Q: The target is UPF0179 protein AYL31_009120, from unclassified Candidatus Bathyarchaeota.

Target sequence: MGGENLGRERRHIITLIGPGQAKLGMRFLHKGGTPKCEDCQYRRVCIENLEPGRIYKIVGVREKTLFCDAYGMEMVVVEVSESEVEAAIPSGSAIEGAIISFKTPECMEDDCENYRLCFPEGLKNGDRSQILEVDGSLRCRLGIPLRRVRLLRVRS

Starting nanobody, numbered sequentially along the chain: EVQLVESGGGLVQAGGSLRLSCAASGFISNIFEETWYRQAPGKEREWVAAIILPRVIHYADSVKGRFTISRDNSKNTVYLQMNSLKPEDTAVYYCNVEIILKDGYYDEYWGQGTQVTVSS

Predicted starting complex, target first:
Amino acid sequence: MGGENLGRERRHIITLIGPGQAKLGMRFLHKGGTPKCEDCQYRRVCIENLEPGRIYKIVGVREKTLFCDAYGMEMVVVEVSESEVEAAIPSGSAIEGAIISFKTPECMEDDCENYRLCFPEGLKNGDRSQILEVDGSLRCRLGIPLRRVRLLRVRS
Amino acid sequence: EVQLVESGGGLVQAGGSLRLSCAASGFISNIFEETWYRQAPGKEREWVAAIILPRVIHYADSVKGRFTISRDNSKNTVYLQMNSLKPEDTAVYYCNVEIILKDGYYDEYWGQGTQVTVSS
Repeated sequence: MGGENLGRERRHIITLIGPGQAKLGMRFLHKGGTPKCEDCQYRRVCIENLEPGRIYKIVGVREKTLFCDAYGMEMVVVEVSESEVEAAIPSGSAIEGAIISFKTPECMEDDCENYRLCFPEGLKNGDRSQILEVDGSLRCRLGIPLRRVRLLRVRS
Repeated sequence: EVQLVESGGGLVQAGGSLRLSCAASGFISNIFEETWYRQAPGKEREWVAAIILPRVIHYADSVKGRFTISRDNSKNTVYLQMNSLKPEDTAVYYCNVEIILKDGYYDEYWGQGTQVTVSS
């Protein structure tokens, strides 16, 4: 009577977000709490359940709210998952479905047109990531053969 | 394994009342939310009432003023008092408990459901 109907869905994270951002598909960078959040009764569901520096995507919006004393407003209960991130990786590693260890290049070209792909928000050196999609080649000023990819971090 | 067991459903005439109970078979830690859902034949499951941290209560507009959710901590049981019942309230009612795991993800327990039928 049991196993199939346990219905455990454990891949989404519950969090709180302002009403202006509480829309399906909206993405946000989690920066952590402010000092006002240190004594908040909702800290475990609002701040501590997300990793600072990661991008999350809203995959569910609930009709329920909780009052946030720090901002003096009602916050919406939402479901999120960690978002995939577009990045540039060496062409030799760009195999769809493969798991890689993401690494930012040794590059000082901070005005490069590919900067945000080579140094993407939401990923850090050493992040194990699955390549979900391999897109076109990128022009690299240093001559490195790069591909545009969509990555999803794999937690170990 | 902890299981949720609903009881209190049945057949009732419009305007009547029923009290549903949801009892947990054991201790559940780190509860975030306890919710009653309902699902009528051919329709999507919808929430009707919830208690979330620490005692914040929400009701769906369709039941507000008629249904009351409550919890008896000594019995580890959640109740749904349903008054002024309408034929539109006819559905299978489910109890749901959501917990927050240490890794930040949520998990949930569901009961088997109890049938509520409101005749005109």

A: Every structure and binding outcome here is a computed prediction; none is measured.

Q: The nanobody's D107, in CDR3, only grazes target R8. What does D107S do?

A: Computed binding is essentially unchanged, so the starting design remains the parent. Serine hydrogen-bonds to the backbone of target R8 and E9, and binder Y106 and E108 pick up target R10. Binder D103, however, comes close to the like-charged target E9, which may offset those gains.

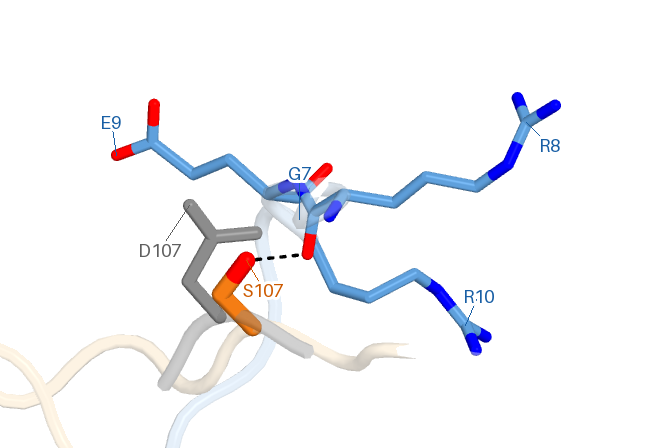
D107S beside target G7, R8, E9 and R10, with the old side chain gray, the new one orange and target residues blue. Dashes in these pictures mark polar contacts in a single prediction; the text counts only contacts that most of the models share.

Q: In CDR2, I52 rests against target K64 and L66. How does I52Q fare?

A: It scores below the parent, and its placement on the target is uncertain. A polar amide probably suits leucine and the hydrocarbon stem of lysine less well than isoleucine does.

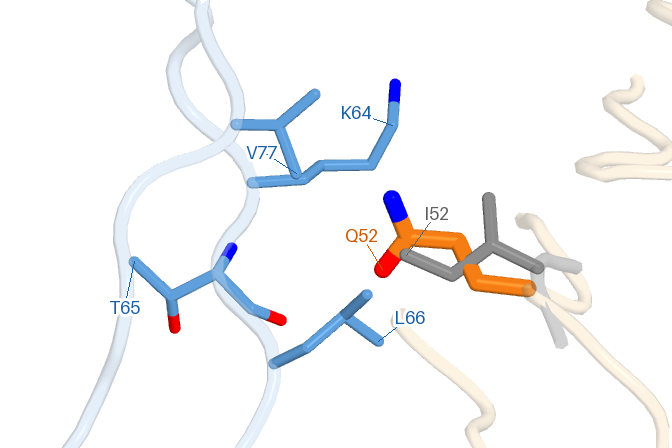
I52Q with target K64, T65, L66 and V77.

Q: E98 in CDR3 forms a salt bridge with target R62. What about E98Q?

A: Predicted affinity rises, and this variant becomes the parent. Glutamine holds target R62 through a hydrogen bond, while binder Y106 gains one to target E79. Removing a negative charge near that glutamate may be worth more than the salt bridge.

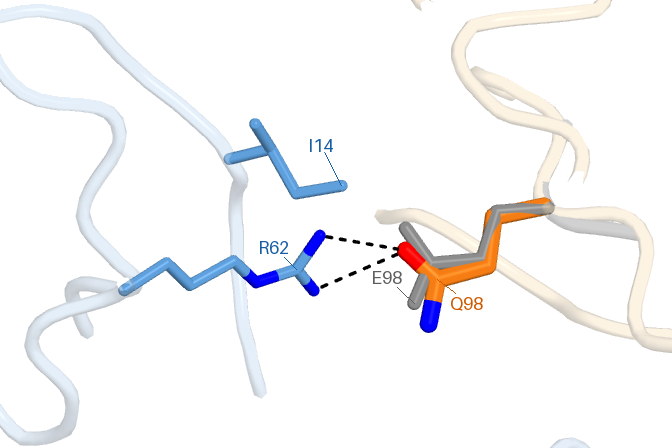
E98Q with target I14 and R62.

Q: H58 in CDR2 lies against target K64 and T65 and hydrogen-bonds to the T65 backbone. What happens with H58D?

A: Computed binding drops sharply, and no reliable complex emerges. Despite the nearby lysine, aspartate is probably a poor replacement because it lacks the ring's surface and cannot donate a hydrogen bond.

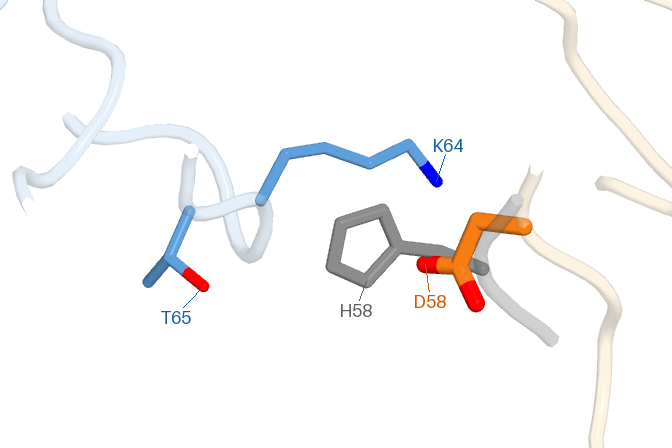
H58D with target K64 and T65.

Q: Y105 in CDR3 contacts target R11, H12, I13 and R155, with a hydrogen bond to R155. And Y105W?

A: It is predicted to be strongly deleterious, leaving the binding geometry unresolved. Tryptophan is still aromatic, but it may be too broad for this site, and it lacks the hydroxyl.

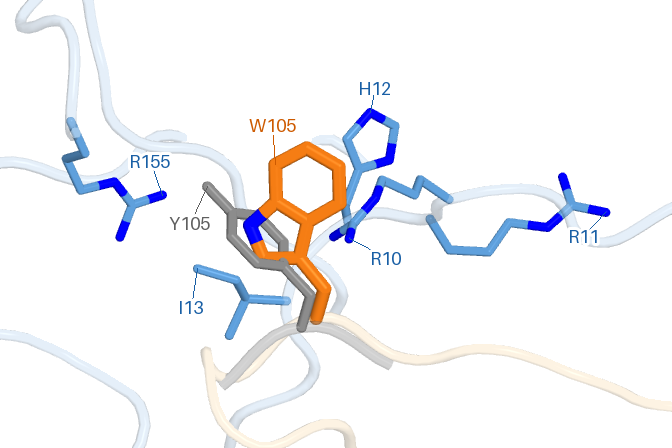
Y105W with target R10, R11, H12, I13 and R155.

Q: How does Y105L compare, replacing that same tyrosine?

A: It scores below the parent. Leucine keeps target H12 and I13 but loses R11 and R155. New contacts from binder I100 to target V45 and binder D107 to target R10 do not compensate, suggesting that tyrosine's reach and polar tip matter.

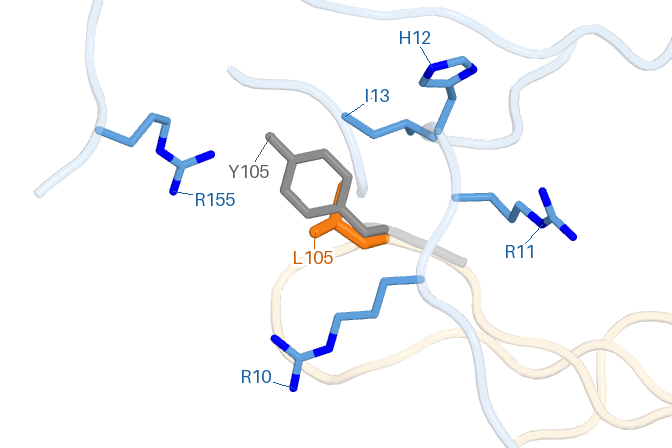
Y105L with target R10, R11, H12, I13 and R155.

Q: L53 in CDR2 just brushes target Y42. What does L53V change?

A: The substitution is predicted to be neutral, and the parent stays. Valine makes the same glancing contact, so leucine's extra length apparently contributes little.

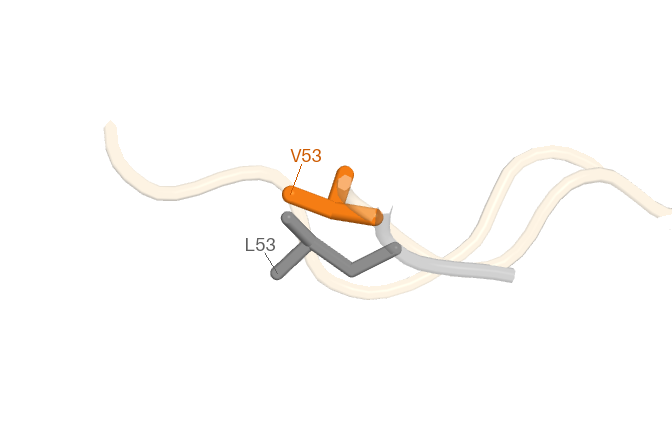
L53V, with no target residue close enough to be drawn.

Q: The parent's Q98 hydrogen-bonds to target R62. What comes of Q98W?

A: Predicted affinity falls steeply, with no dependable docking arrangement. The bulky indole probably crowds the site, and it has no oxygen to accept arginine's hydrogen bond as glutamine does.

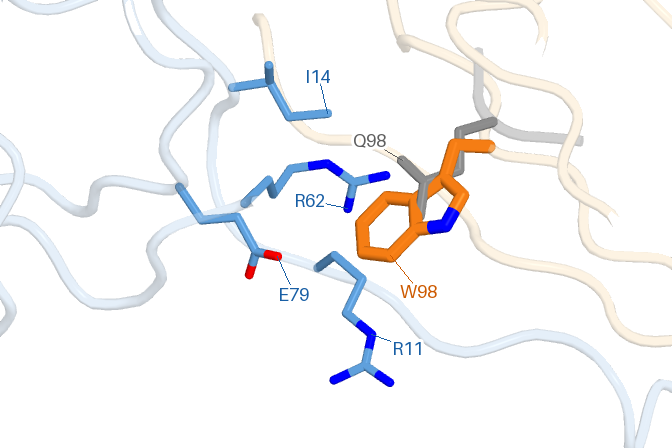
Q98W with target R11, I14, R62 and E79.

Q: F32 in CDR1 sits against target I14, V45 and V77. How about F32I?

A: The variant scores far below the parent and cannot be placed with confidence. Both side chains are hydrophobic, so shape is the likely issue: the shorter, branched isoleucine may not span the patch that the flat ring covers.

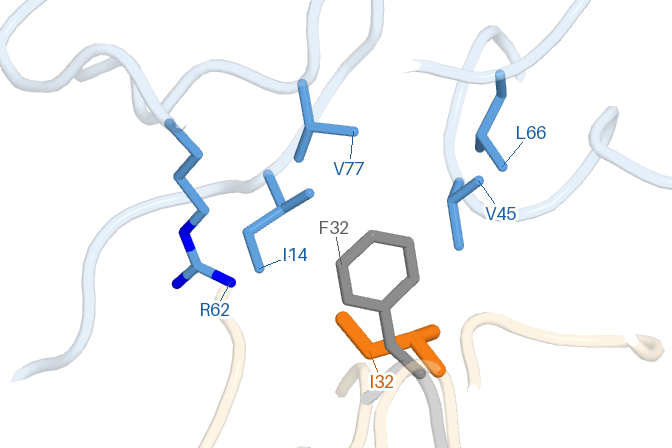
F32I with target I14, V45, R62, L66 and V77.

Q: G104 in CDR3 makes only faint contact with target I13 and N49. What does G104L do?

A: Computed binding goes down a long way, and the nanobody's position becomes uncertain. One possibility is that a branched, nonpolar side chain sits badly beside target E48 and N49.

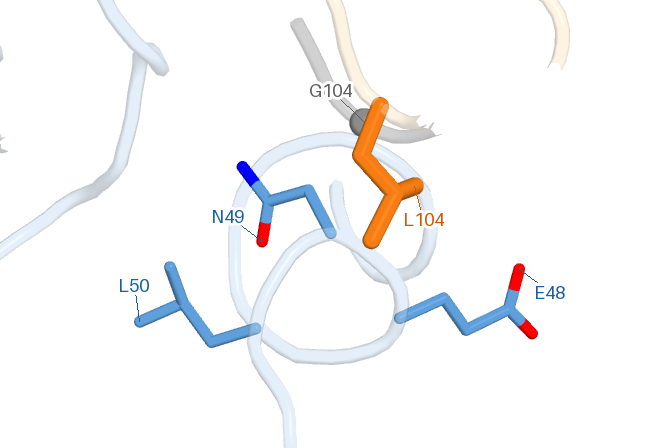
G104L with target E48, N49 and L50.

Q: Y106 in CDR3 pairs backbone to backbone with target H12, leans on H12, I14 and E79, and hydrogen-bonds to E79. What is the effect of Y106H?

A: It is predicted to be deleterious. Histidine preserves the backbone pairing and the contacts with target H12 and I14, but loses E79. The smaller ring probably cannot reach the glutamate.

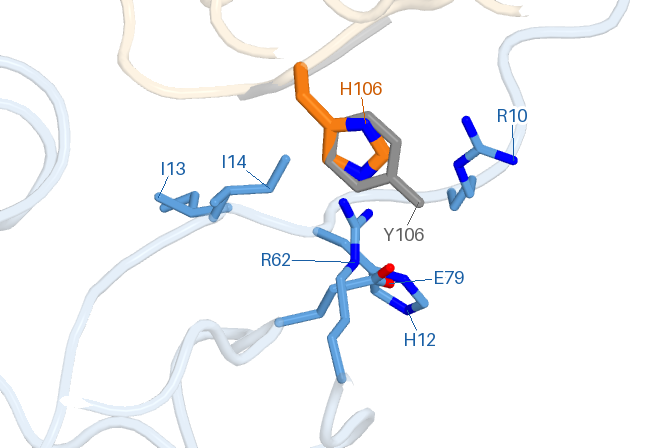
Y106H with target R10, H12, I13, I14, R62 and E79.

Q: A50 in CDR2 touches target K64. How does A50D turn out?

A: Predicted affinity falls. Aspartate does form a salt bridge with target K64, but binder E33 no longer nestles against that lysine, binder W47 loses its hydrogen bond to target E63, and binder H58 loses its bond to the target T65 backbone. The new pair seems to disturb more than it adds.

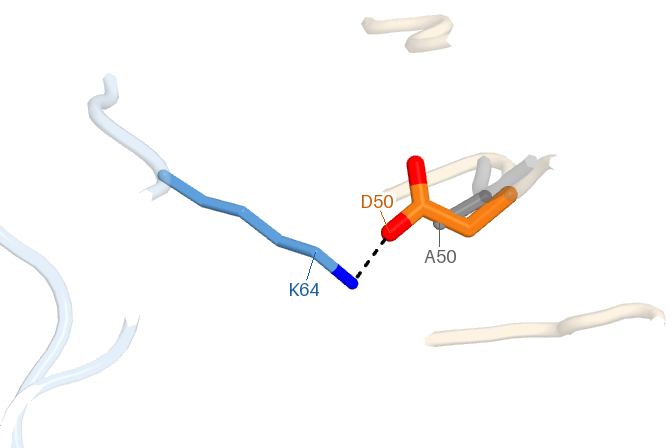
A50D with target K64.

Q: Back at Y106, which contacts target H12, I14 and E79, what about Y106R?

A: It scores well below the parent, and no trustworthy binding mode appears. Arginine could in principle pair with target E79, but it gives up the aromatic ring and brings positive charge near target R11 and R62, both plausible costs.

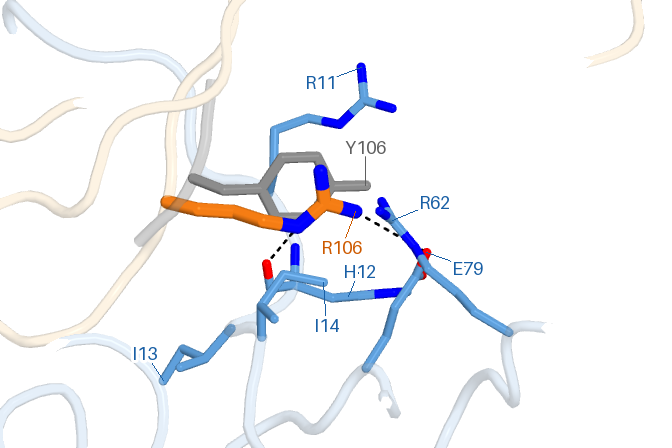
Y106R with target R11, H12, I13, I14, R62 and E79.

Q: And Y105D, at the tyrosine that meets target R11, H12, I13 and R155?

A: Computed binding plunges, and the complex is poorly defined. Aspartate complements the arginines in charge but is probably too short and polar to cover this surface. Together with tryptophan and leucine, it points to a specific fit for tyrosine.

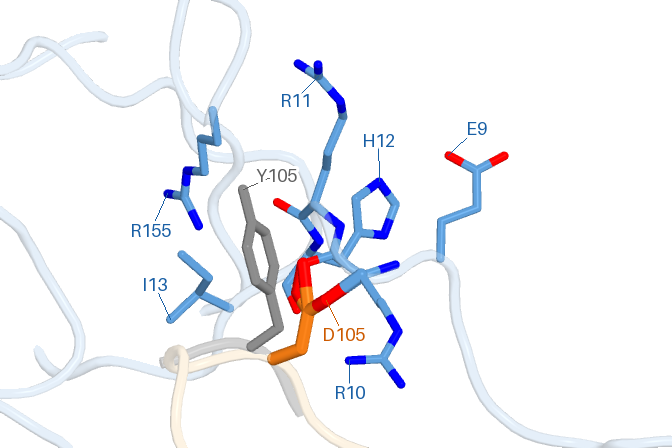
Y105D with target E9, R10, R11, H12, I13 and R155.

Q: Returning to L53 and its light touch on target Y42, what does L53W give?

A: Predicted affinity holds about level, so the parent is kept. Tryptophan lies against target Q41 and Y42, and binder F32 gains target L66. The added contact brings no clear benefit, as might be expected at a tolerant edge of the interface.

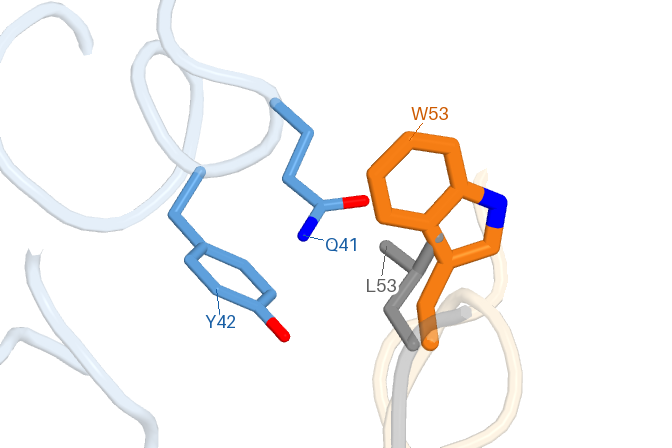
L53W with target Q41 and Y42.

Q: Next door in CDR2, P54 rests on target Q41 and Y42. What happens with P54G?

A: Computed binding goes up, making E98Q/P54G the parent. Glycine has no lasting contact with the target. Binder I100 shifts from target I14 to V45, and binder A50 loses target K64. These contacts do not explain the gain, though releasing proline's backbone constraint may let the loop settle better.

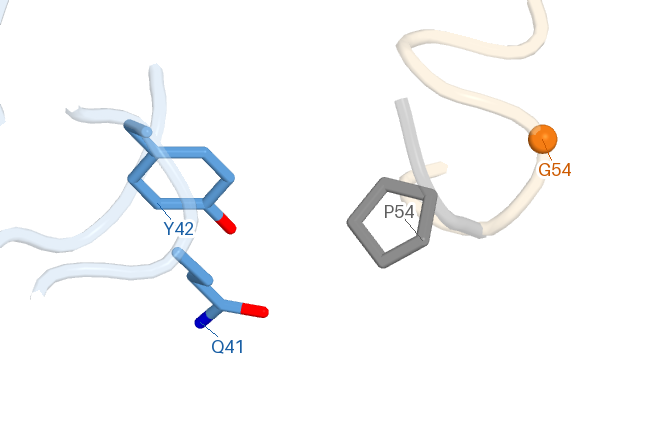
P54G with target Q41 and Y42.

Q: In this parent, G104 still only skims target I13 and N49. How does G104H do?

A: It is predicted to be beneficial and is carried forward. Histidine lies against target N49, binder A50 regains target K64, and binder I100 moves from target V45 back to I14. A flat, polar ring may suit this spot where leucine does not, although the leucine variant has a different parent, without P54G.

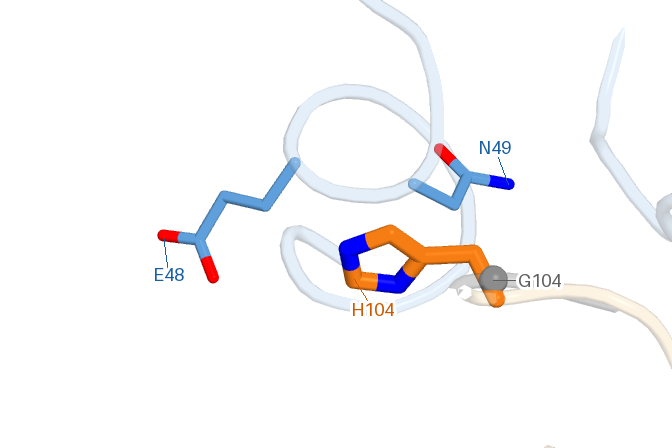
G104H with target E48 and N49.

Q: Which design is best overall?

A: P54G/E98Q/G104H, which scores far above the starting nanobody and has a confidently predicted interface. Its model also shows binder R55 hydrogen-bonding to target Q41 and binder D103 forming a salt bridge with target R11, neither traceable to a particular substitution.

Final sequence: EVQLVESGGGLVQAGGSLRLSCAASGFISNIFEETWYRQAPGKEREWVAAIILGRVIHYADSVKGRFTISRDNSKNTVYLQMNSLKPEDTAVYYCNVQIILKDHYYDEYWGQGTQVTVSS

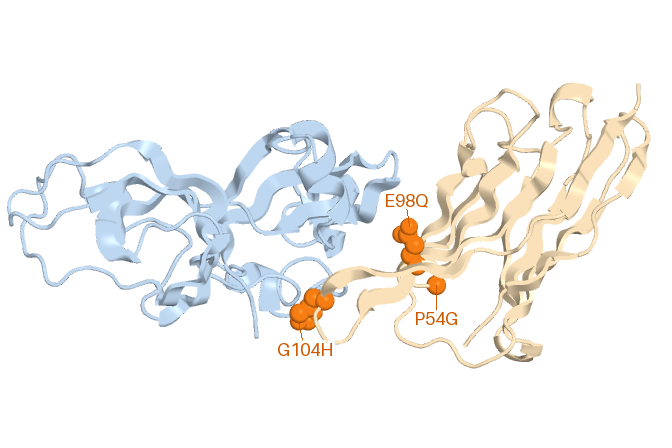
The whole final complex, with the target pale blue, the binder pale orange and the side chains that differ from the start as orange spheres.

Q: What does this target want from a binder?

A: The predictions favor well-fitted aromatic side chains on the binder: F32 over target I14, V45 and V77, Y105 along target R11 to I13, and Y106 pairing with the target H12 backbone while reaching E79. Around target K64, they favor a small A50, a hydrophobic I52 and the ring of H58, which also bonds to the target T65 backbone. Binder E33 and framework W47 contact this region too, but no variant tests them.

Neutral glutamine is preferred at binder position 98, facing target R62, as are glycine at 54 and histidine at 104, beside target N49. Binder positions 53 and 107 tolerate the substitutions tried.

The predictions argue against adding charge just because an opposite charge is nearby, as at binder positions 50, 58, 105 and 106. They also disfavor tryptophan at 98 or 105, leucine at 104, and trading the key aromatic rings for smaller side chains.